Nanobody substitutions against a PPOX class F420-dependent oxidoreductase

The target was a PPOX class F420-dependent oxidoreductase from Actinomycetota.

Target sequence: MDIDALARAKYLSLTTFKRDGSAVATPVWLVREDDALLVITHGSSAKVRRIRNDPHVLLAPCDARGRMKGEQIAGLAVLQDPVETERITALIRKRYGLLGWMLTRRGSDDRTGIRISVG

Starting nanobody, numbered sequentially along the chain: QVQLVESGGGLVQAGGSLRLSCAASGRTFGIRAMGWYRQAPGKQRELVAAINDDGDTEYGDFVKGRFTISRGNAKNTVYLQMNSLSVEDTAVYYCAAASNNNLNLLWAFPELWDYWGQGTQVTVSS

Predicted structure:
């Protein structure tokens, strides 16, 4: 299982971990850049706090309901600053077209980009 | 199976407030998100507010800070505090719940909501 297979998926199951070791999986949109996967999430989300505490994550391709379509592989997540987050938002919009624009135009919460290295 | 029961609807004068409640019962462990939709006669159903187990919230653009979604102590109840109501807020309000916790996907694909309540009427008079 490699980054090529993950990058081809329409949705990525991103698993983050609480301090007690329990897992939380969320289906997310993604875009590949070099040897990393880029993801957007709500900036005030508990998953951002979980990544700050433990940057190790699990990744798998999935459907929109979050049903995994392959084995999970390990990754390391790095939270991105606001400038990088806007750049990543633009890449998501380019990959997902009109729907990507609709969903990233809502202004209820701030966004945070995540850069995930695989391996 | 999960059942959702809304309450708190009714008649209110413009400028007033209402608090809607939705209680989930049954096999609720798998619920990762809950939200409120509304539908006025002749209009399409639209998202009002949603909240997930990560504390993320989303609001419809028409809300403009007037409504607040929150979860109850038992985590199987959500509330919608509606302030500064106007006649345009008149609608049937529906509670929804899902195992998917990505609020952006749920907004884009309403079919991802697994359970729906029967709705509660909110009527705002001038």
């Amino acid at each position: 299982m490699d980054i090529d297979a993950l990058a081809r998926a329409k949705y990525l199951s991103l698993t983050t971990f609480k301090r007690d070791g329990s897992a939380v999986a969320t289906p997310v949109w993604l875009v590949r850049e070099d040897d990393a996967l880029l993801v957007i999430t709500h900036g005030s989300s508990a998953k951002v706090r979980r990544i700050r505490n433990d940057p190790h994550v699990l990744l798998a391709p999935c459907d929109a309901r979050g049903r995994m379509k392959g084995e999970q592989i390990a990754g390391l997540a790095v939270l991105q600053d606001p400038v990088e987050t806007e750049r990543i938002t633009a890449l998501i919009r380019k990959r997902y077209g009109l729907l990507g624009w609709m969903l990233t135009r809502r202004g209820s919460d701030d966004r945070t980009g995540i850069r995930i290295s695989v391996g | 199976q999960v059942q959702l029961v809304e309450s708190g609807g009714g008649l209110v004068q413009a400028g007033g407030s209402l608090r809607l409640s939705c209680a989930a019962s049954g096999r609720t462990f798998g619920i990762r998100a809950m939200g409120w939709y509304r539908q006025a006669p002749g209009k399409q159903r639209e998202l009002v507010a949603a909240i997930n187990d990560d504390g993320d919230t989303e609001y419809g653009d028409f809300v403009k800070g007037r409504f607040t979604i929150s979860r109850g102590n038992a985590k199987n109840t959500v509330y919608l505090q509606m302030n500064s109501l106007s006649v345009e807020d008149t609608a049937v309000y529906y509670c929804a719940a899902a195992s998917n916790n990505n609020l952006n996907l749920l907004w884009a694909f309403p079919e991802l909501w697994d359970y729906w309540g029967q709705g509660t009427q909110v009527t705002v008079s001038s």

All structures and binding effects were computed, and none was tested experimentally.

The first design changed binder Glu58 to Gln, Ala108 to Phe and Phe109 to Leu. Together, these substitutions pushed predicted binding upward. Gln58 kept a hydrogen bond to target His42 but gave up a salt bridge with Arg106. Phe108 reached target Met102 and Arg106 as well as Leu103, while Leu109 only grazed the target. The larger nonpolar surface at 108 may have helped, but its effect was not isolated. All three were carried forward.

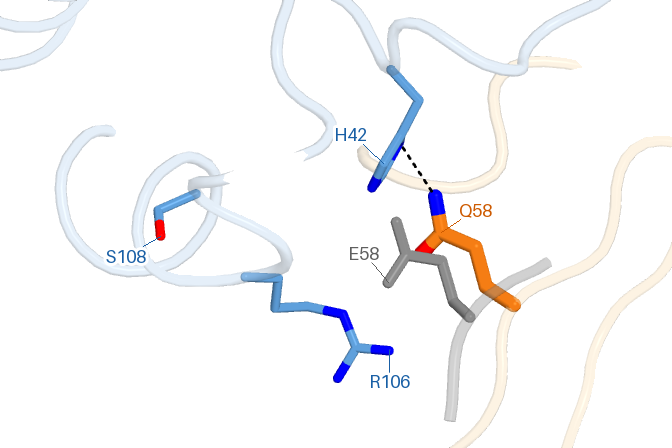
Binder Glu58 (gray) to Gln (orange), with target His42, Arg106 and Ser108 in blue. These views use one predicted model apiece and draw its polar contacts as dashes; the text follows the consensus of the predictions, so the two can differ.

With binder Asp56 changed to Tyr in CDR2, predicted affinity sank far below that of the best design so far. The aspartate had rested against target Ser45 and hydrogen-bonded to the Ala46 backbone. The variant could not be placed reliably, perhaps because a ring was too bulky there.

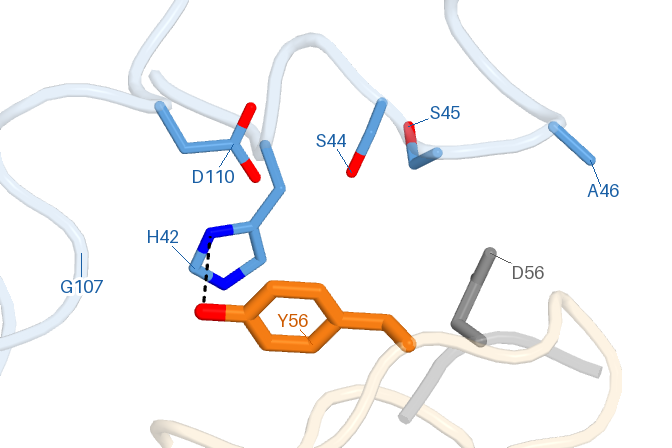
Binder Asp56 to Tyr, near target His42, Ser44, Ser45 and Ala46.

The Asn101 to Trp variant of the binder lost much of its computed affinity. This CDR3 asparagine had hydrogen-bonded to target Thr26 and the Ala25 backbone. No dependable complex emerged, and an indole probably could not reproduce the small amide's bonds.

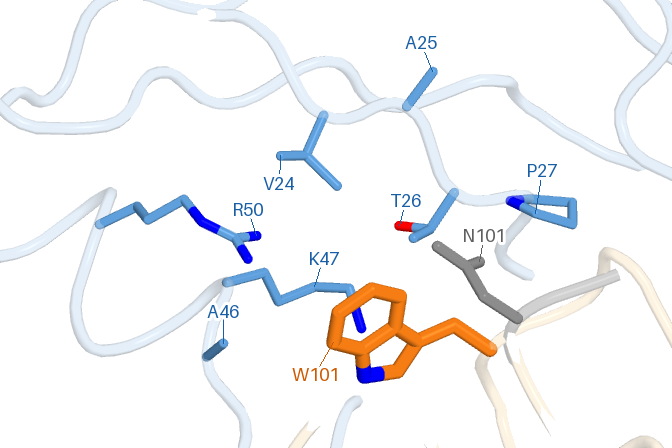
Binder Asn101 to Trp, beside target Val24, Ala25, Thr26 and Pro27.

The next design combined binder Asp56 to Thr, Leu105 to Gln and Leu112 to Asp. According to the prediction, this made the binder much worse at holding the target, and its placement became uncertain. Leu105 had lain against target Tyr11 and Trp29, and Leu112 against target Ala64 and Arg65. Making both leucines polar may have cost packing, although replacing Asp56 could also have been responsible.

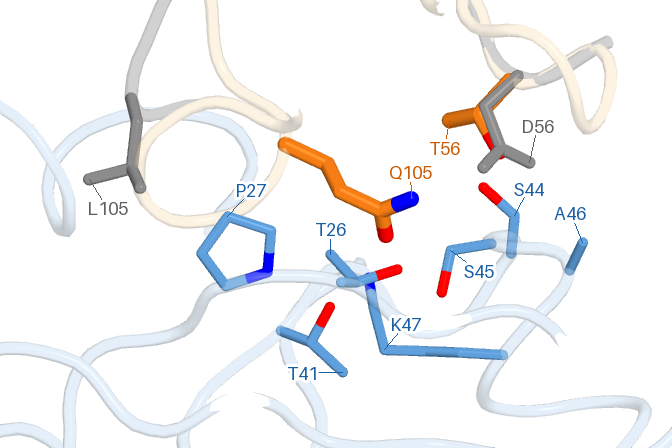
Binder Leu105 to Gln and Asp56 to Thr, overlaid on the earlier pose, with target Thr26, Pro27, Ser45 and Ala46.

The binder's Trp107 to Lys variant was predicted to bind far worse than the best design so far. The tryptophan had leaned on target Arg106, whereas the lysine put a positive charge near target Arg105. Binder Tyr59 also lost its backbone hydrogen bond to the target. An aromatic ring likely suited these arginines better than a charge that repelled them.

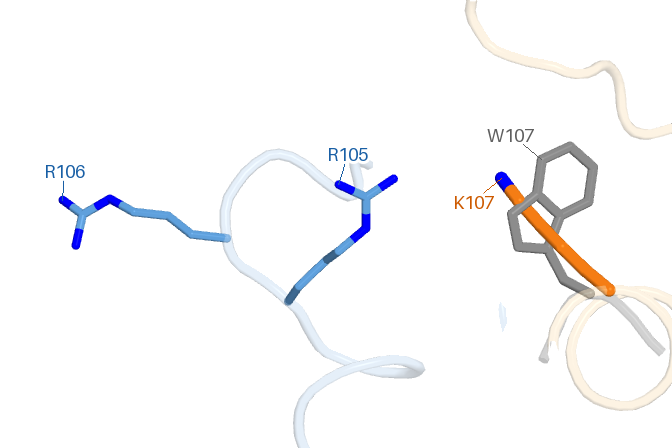
Binder Trp107 to Lys, with target Arg105 and Arg106.

Changing binder Asn100 to Phe, Asn102 to Val and Phe108 to Tyr drove modelled binding sharply downward. The asparagines had hydrogen-bonded to the target backbone at Ala64 and Pro27, respectively, which nonpolar side chains cannot do. That was a plausible cause, but the variant gave no trustworthy structure and the three effects could not be separated.

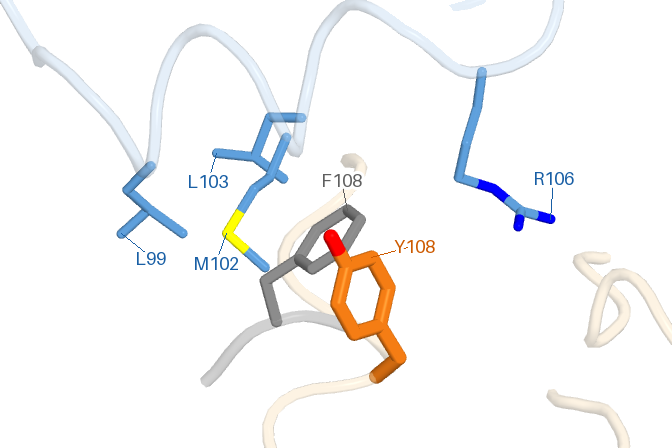
Binder Phe108 to Tyr, overlaid on the earlier pose, with target Leu99, Met102, Leu103 and Arg106.

For binder Arg32 to Ile in CDR1, expected affinity fell far below that of the best design so far. The arginine had donated a hydrogen bond to the backbone of target Ala25. Isoleucine's side chain has no such donor, though without a reliable complex the cause remained unclear.

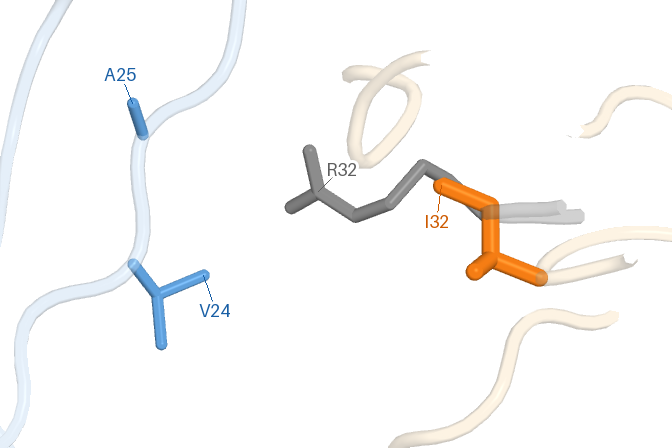
Binder Arg32 to Ile, near target Val24 and Ala25.

The Gln58 to Asp variant of the binder gained predicted affinity. It exchanged glutamine's contacts with target His42 for a salt bridge with target Arg106, suggesting that a short acidic side chain suited this part of CDR2. Asp58 was carried forward.

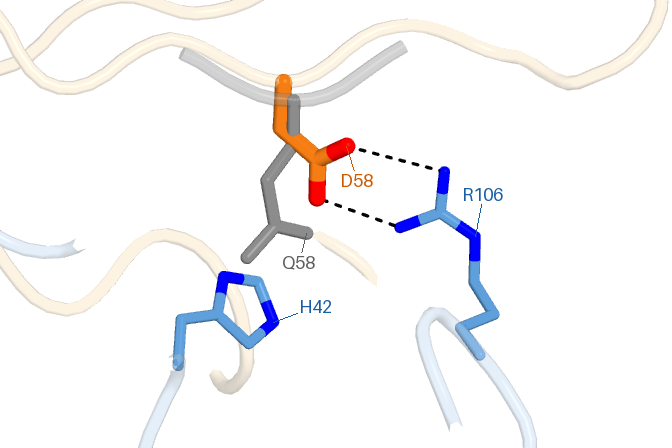
Binder Gln58 to Asp, with target His42 and Arg106.

According to the prediction, Asn100 to Met left the binder about as good at holding the target. The asparagine had touched target Pro27 and bonded to the Ala64 backbone. Methionine settled against target Arg65 instead, possibly offsetting those losses. Asn100 was retained.

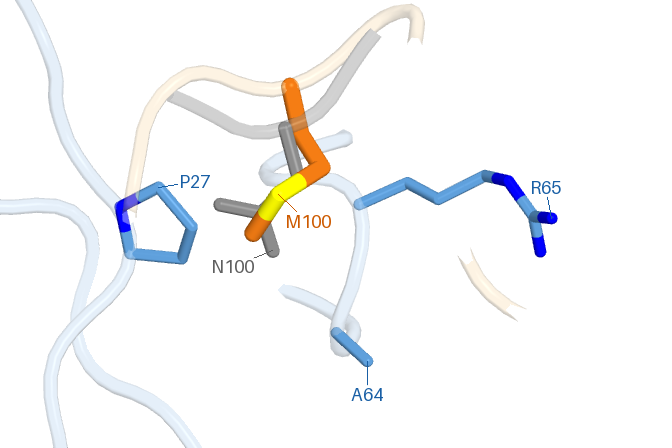
Binder Asn100 to Met, with target Pro27, Ala64 and Arg65.

The binder's Tyr59 to Phe variant was predicted to bind much like the best design so far. Both residues hydrogen-bonded to target Arg106 through their own backbone, so the hydroxyl appeared dispensable. Tyr59 stayed.

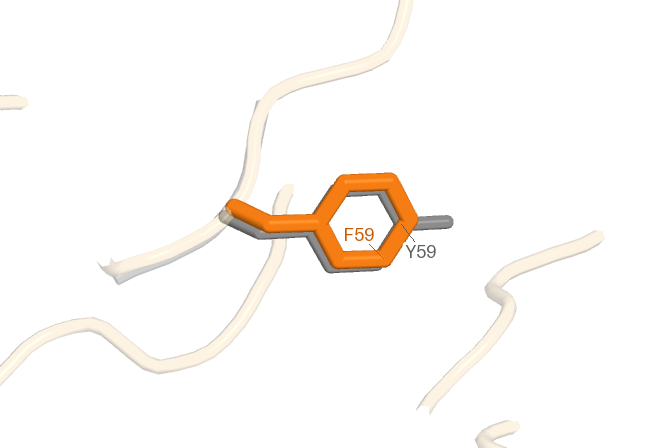
Binder Tyr59 to Phe, with no target residue close enough to draw.

Binder Asn100 to Tyr pushed computed binding steeply downward. The model no longer settled on a convincing complex. Since methionine had been tolerated, losing the hydrogen bond to target Ala64 seemed an insufficient explanation. More likely, a rigid ring could not fit where a flexible chain could.

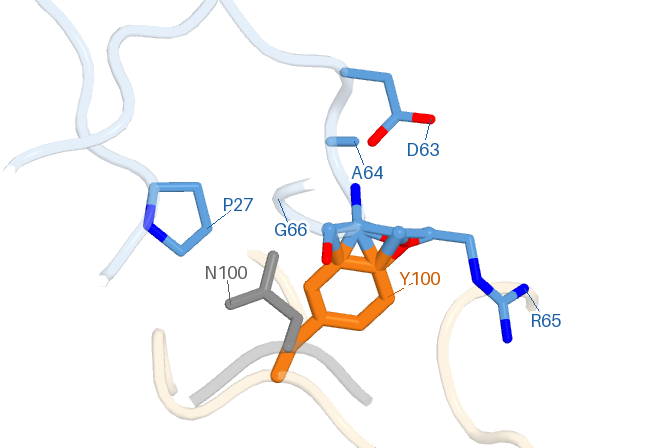
Binder Asn100 to Tyr, near target Pro27, Asp63, Ala64 and Arg65.

With binder Asn101 changed to His, predicted affinity dropped far below that of the best design so far. Histidine kept a hydrogen bond to target Thr26 and touched Val24, but lost the bond to the Ala25 backbone. Binder Asn104 also parted from target His42. Like the tryptophan result, this suggested that position 101 needed asparagine's compact geometry.

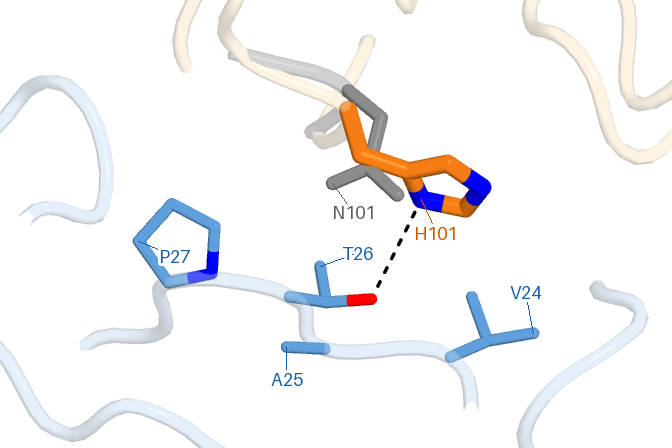
Binder Asn101 to His, beside target Val24, Ala25, Thr26 and Pro27.

The Leu109 to Arg variant of the binder lost a great deal of modelled affinity. Leucine had only brushed target Tyr11 and Leu99, and arginine added a hydrogen bond to that tyrosine, so the contacts did not explain the loss. Placing a charge in largely nonpolar surroundings may have been costly.

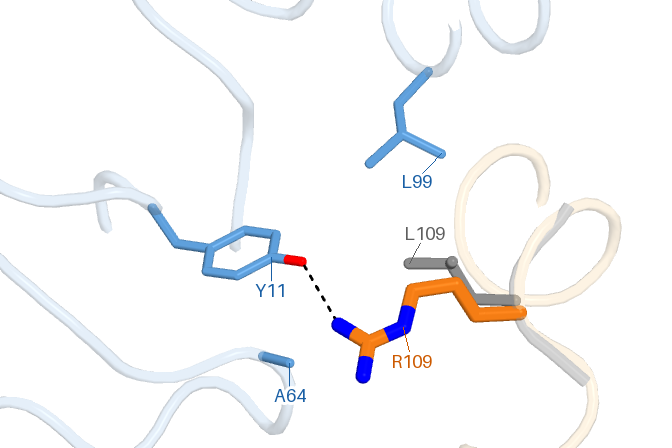
Binder Leu109 to Arg, with target Tyr11, Ala64 and Leu99.

Another design changed binder Arg32 to Asn, Asn101 to Asp and Asn102 to Asp. In the prediction, these made the binder far worse at holding the target. Position 32 had no stable contact before or after. Asp101 lost the hydrogen bonds to target Ala25 and Thr26, while Asp102 left target Pro27 for salt bridges with Lys47 and Arg50. The binder shifted, and its Asp54 lost a salt bridge with target Arg50. The new charge pairs apparently did not repay what was disrupted.

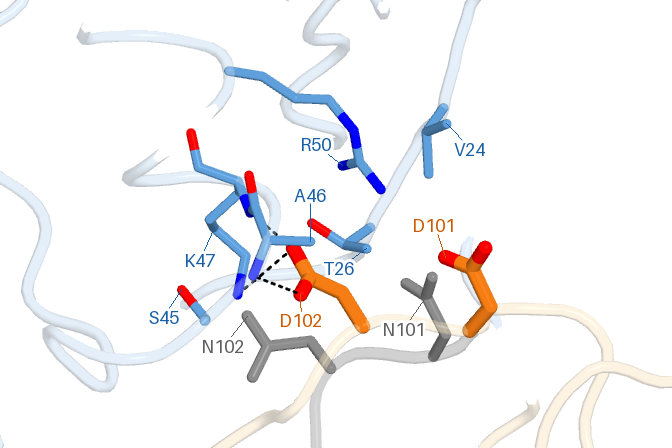
Binder Asn101 to Asp and Asn102 to Asp, with the old binder overlaid on the new pose, near target Val24, Thr26, Lys47 and Arg50.

A design with binder Asn104 to Pro, Leu105 to Trp and Asp114 to Glu was predicted to bind much worse than the best design so far. Pro104 lost the hydrogen bond to target His42, Trp105 spread onto target Pro27 and Val28, and Glu114 kept the salt bridge with target Arg65. Proline's rigidity or tryptophan's bulk may have strained CDR3, but neither was tried alone.

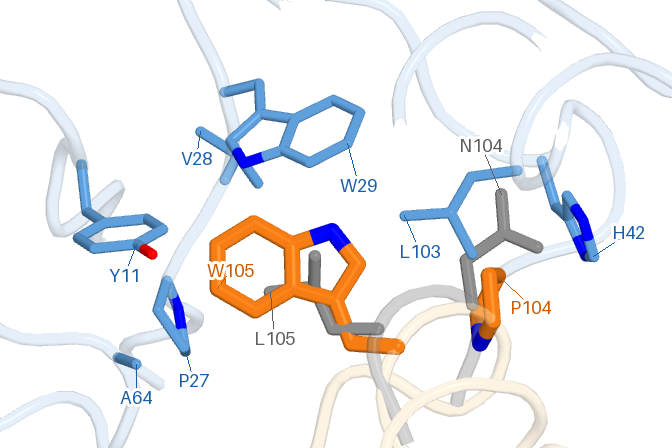
Binder Asn104 to Pro and Leu105 to Trp, with target Tyr11, Pro27, Val28, Trp29 and His42.

Changing binder Asn102 to Trp sent modelled binding sharply downward. This CDR3 asparagine had sat against target Thr26 and hydrogen-bonded to the backbone of target Pro27. The variant's position on the target was uncertain, but the large indole may have been unable to fit so close to the strand or to make the amide's bond.

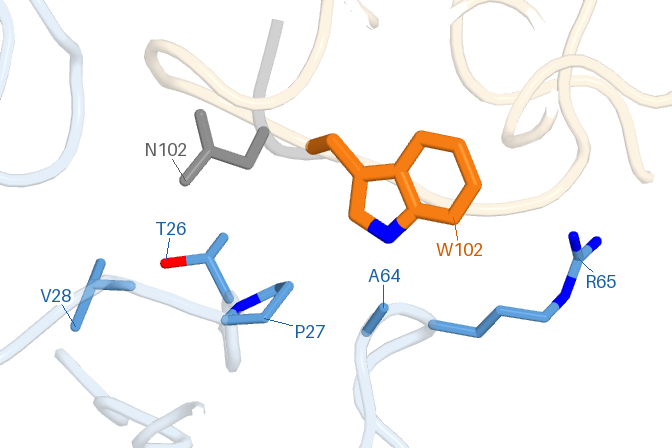
Binder Asn102 to Trp, with target Thr26, Pro27, Val28, Ala64 and Arg65.

With binder Asn104 changed to Leu, predicted affinity rose above that of the best design so far. The asparagine had hydrogen-bonded to target His42 and touched Leu103, whereas leucine nestled against target Ile40 and Trp101, a nonpolar match that probably outweighed the lost bond. Elsewhere, binder Glu46 gained a salt bridge with target Arg105, and binder Tyr59 and Asp61 formed backbone hydrogen bonds with target Gly107 and Arg105, respectively. Leu104 was kept.

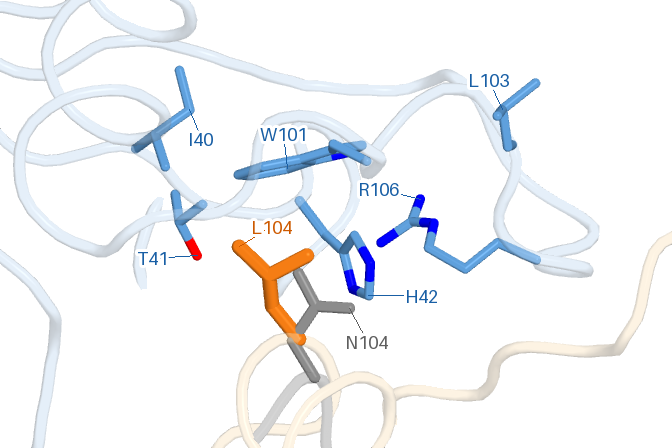
Binder Asn104 to Leu, with target Ile40, His42, Trp101 and Leu103.

The best design overall carried Glu58 to Asp, Asn104 to Leu, Ala108 to Phe and Phe109 to Leu. It was predicted to bind far better than the start, with a confidently modelled interface.

Final sequence: QVQLVESGGGLVQAGGSLRLSCAASGRTFGIRAMGWYRQAPGKQRELVAAINDDGDTDYGDFVKGRFTISRGNAKNTVYLQMNSLSVEDTAVYYCAAASNNNLLLLWFLPELWDYWGQGTQVTVSS

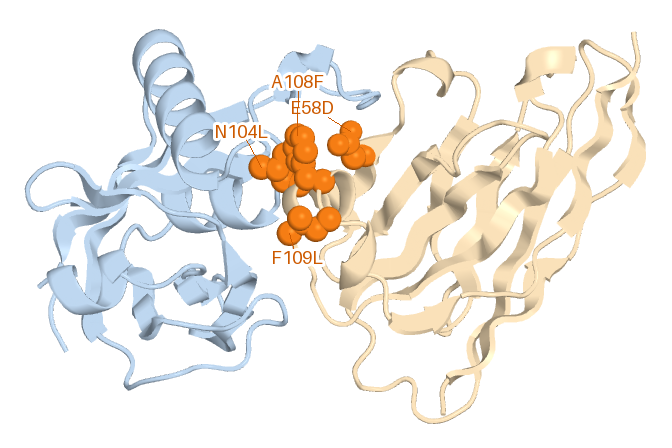
The final complex, with the target pale blue, the binder pale orange and side chains that differ from the start as orange spheres.

For this target, the predictions favored small amides at binder positions 101 and 102, hydrogen-bonded along target Ala25 to Pro27, with asparagine or flexible methionine at binder position 100. Further along CDR3 they favored nonpolar side chains: Leu104, Leu105, Phe108 and Leu109 together covered target Tyr11, Trp29, Ile40 and Trp101, and binder Leu112 met target Ala64.

Around that core, the favored binder paired its acidic Glu46, Asp54, Asp58 and Asp114 with target Arg105, Arg50, Arg106 and Arg65, respectively. It also kept Asp56 beside target Ser45, aromatic Trp107 against target Arg106, and its own Arg32, whose role stayed uncertain. The predictions disfavored rings at binder positions 56 and 101, tyrosine at 100, tryptophan at 102, and positive charge at 107 or 109.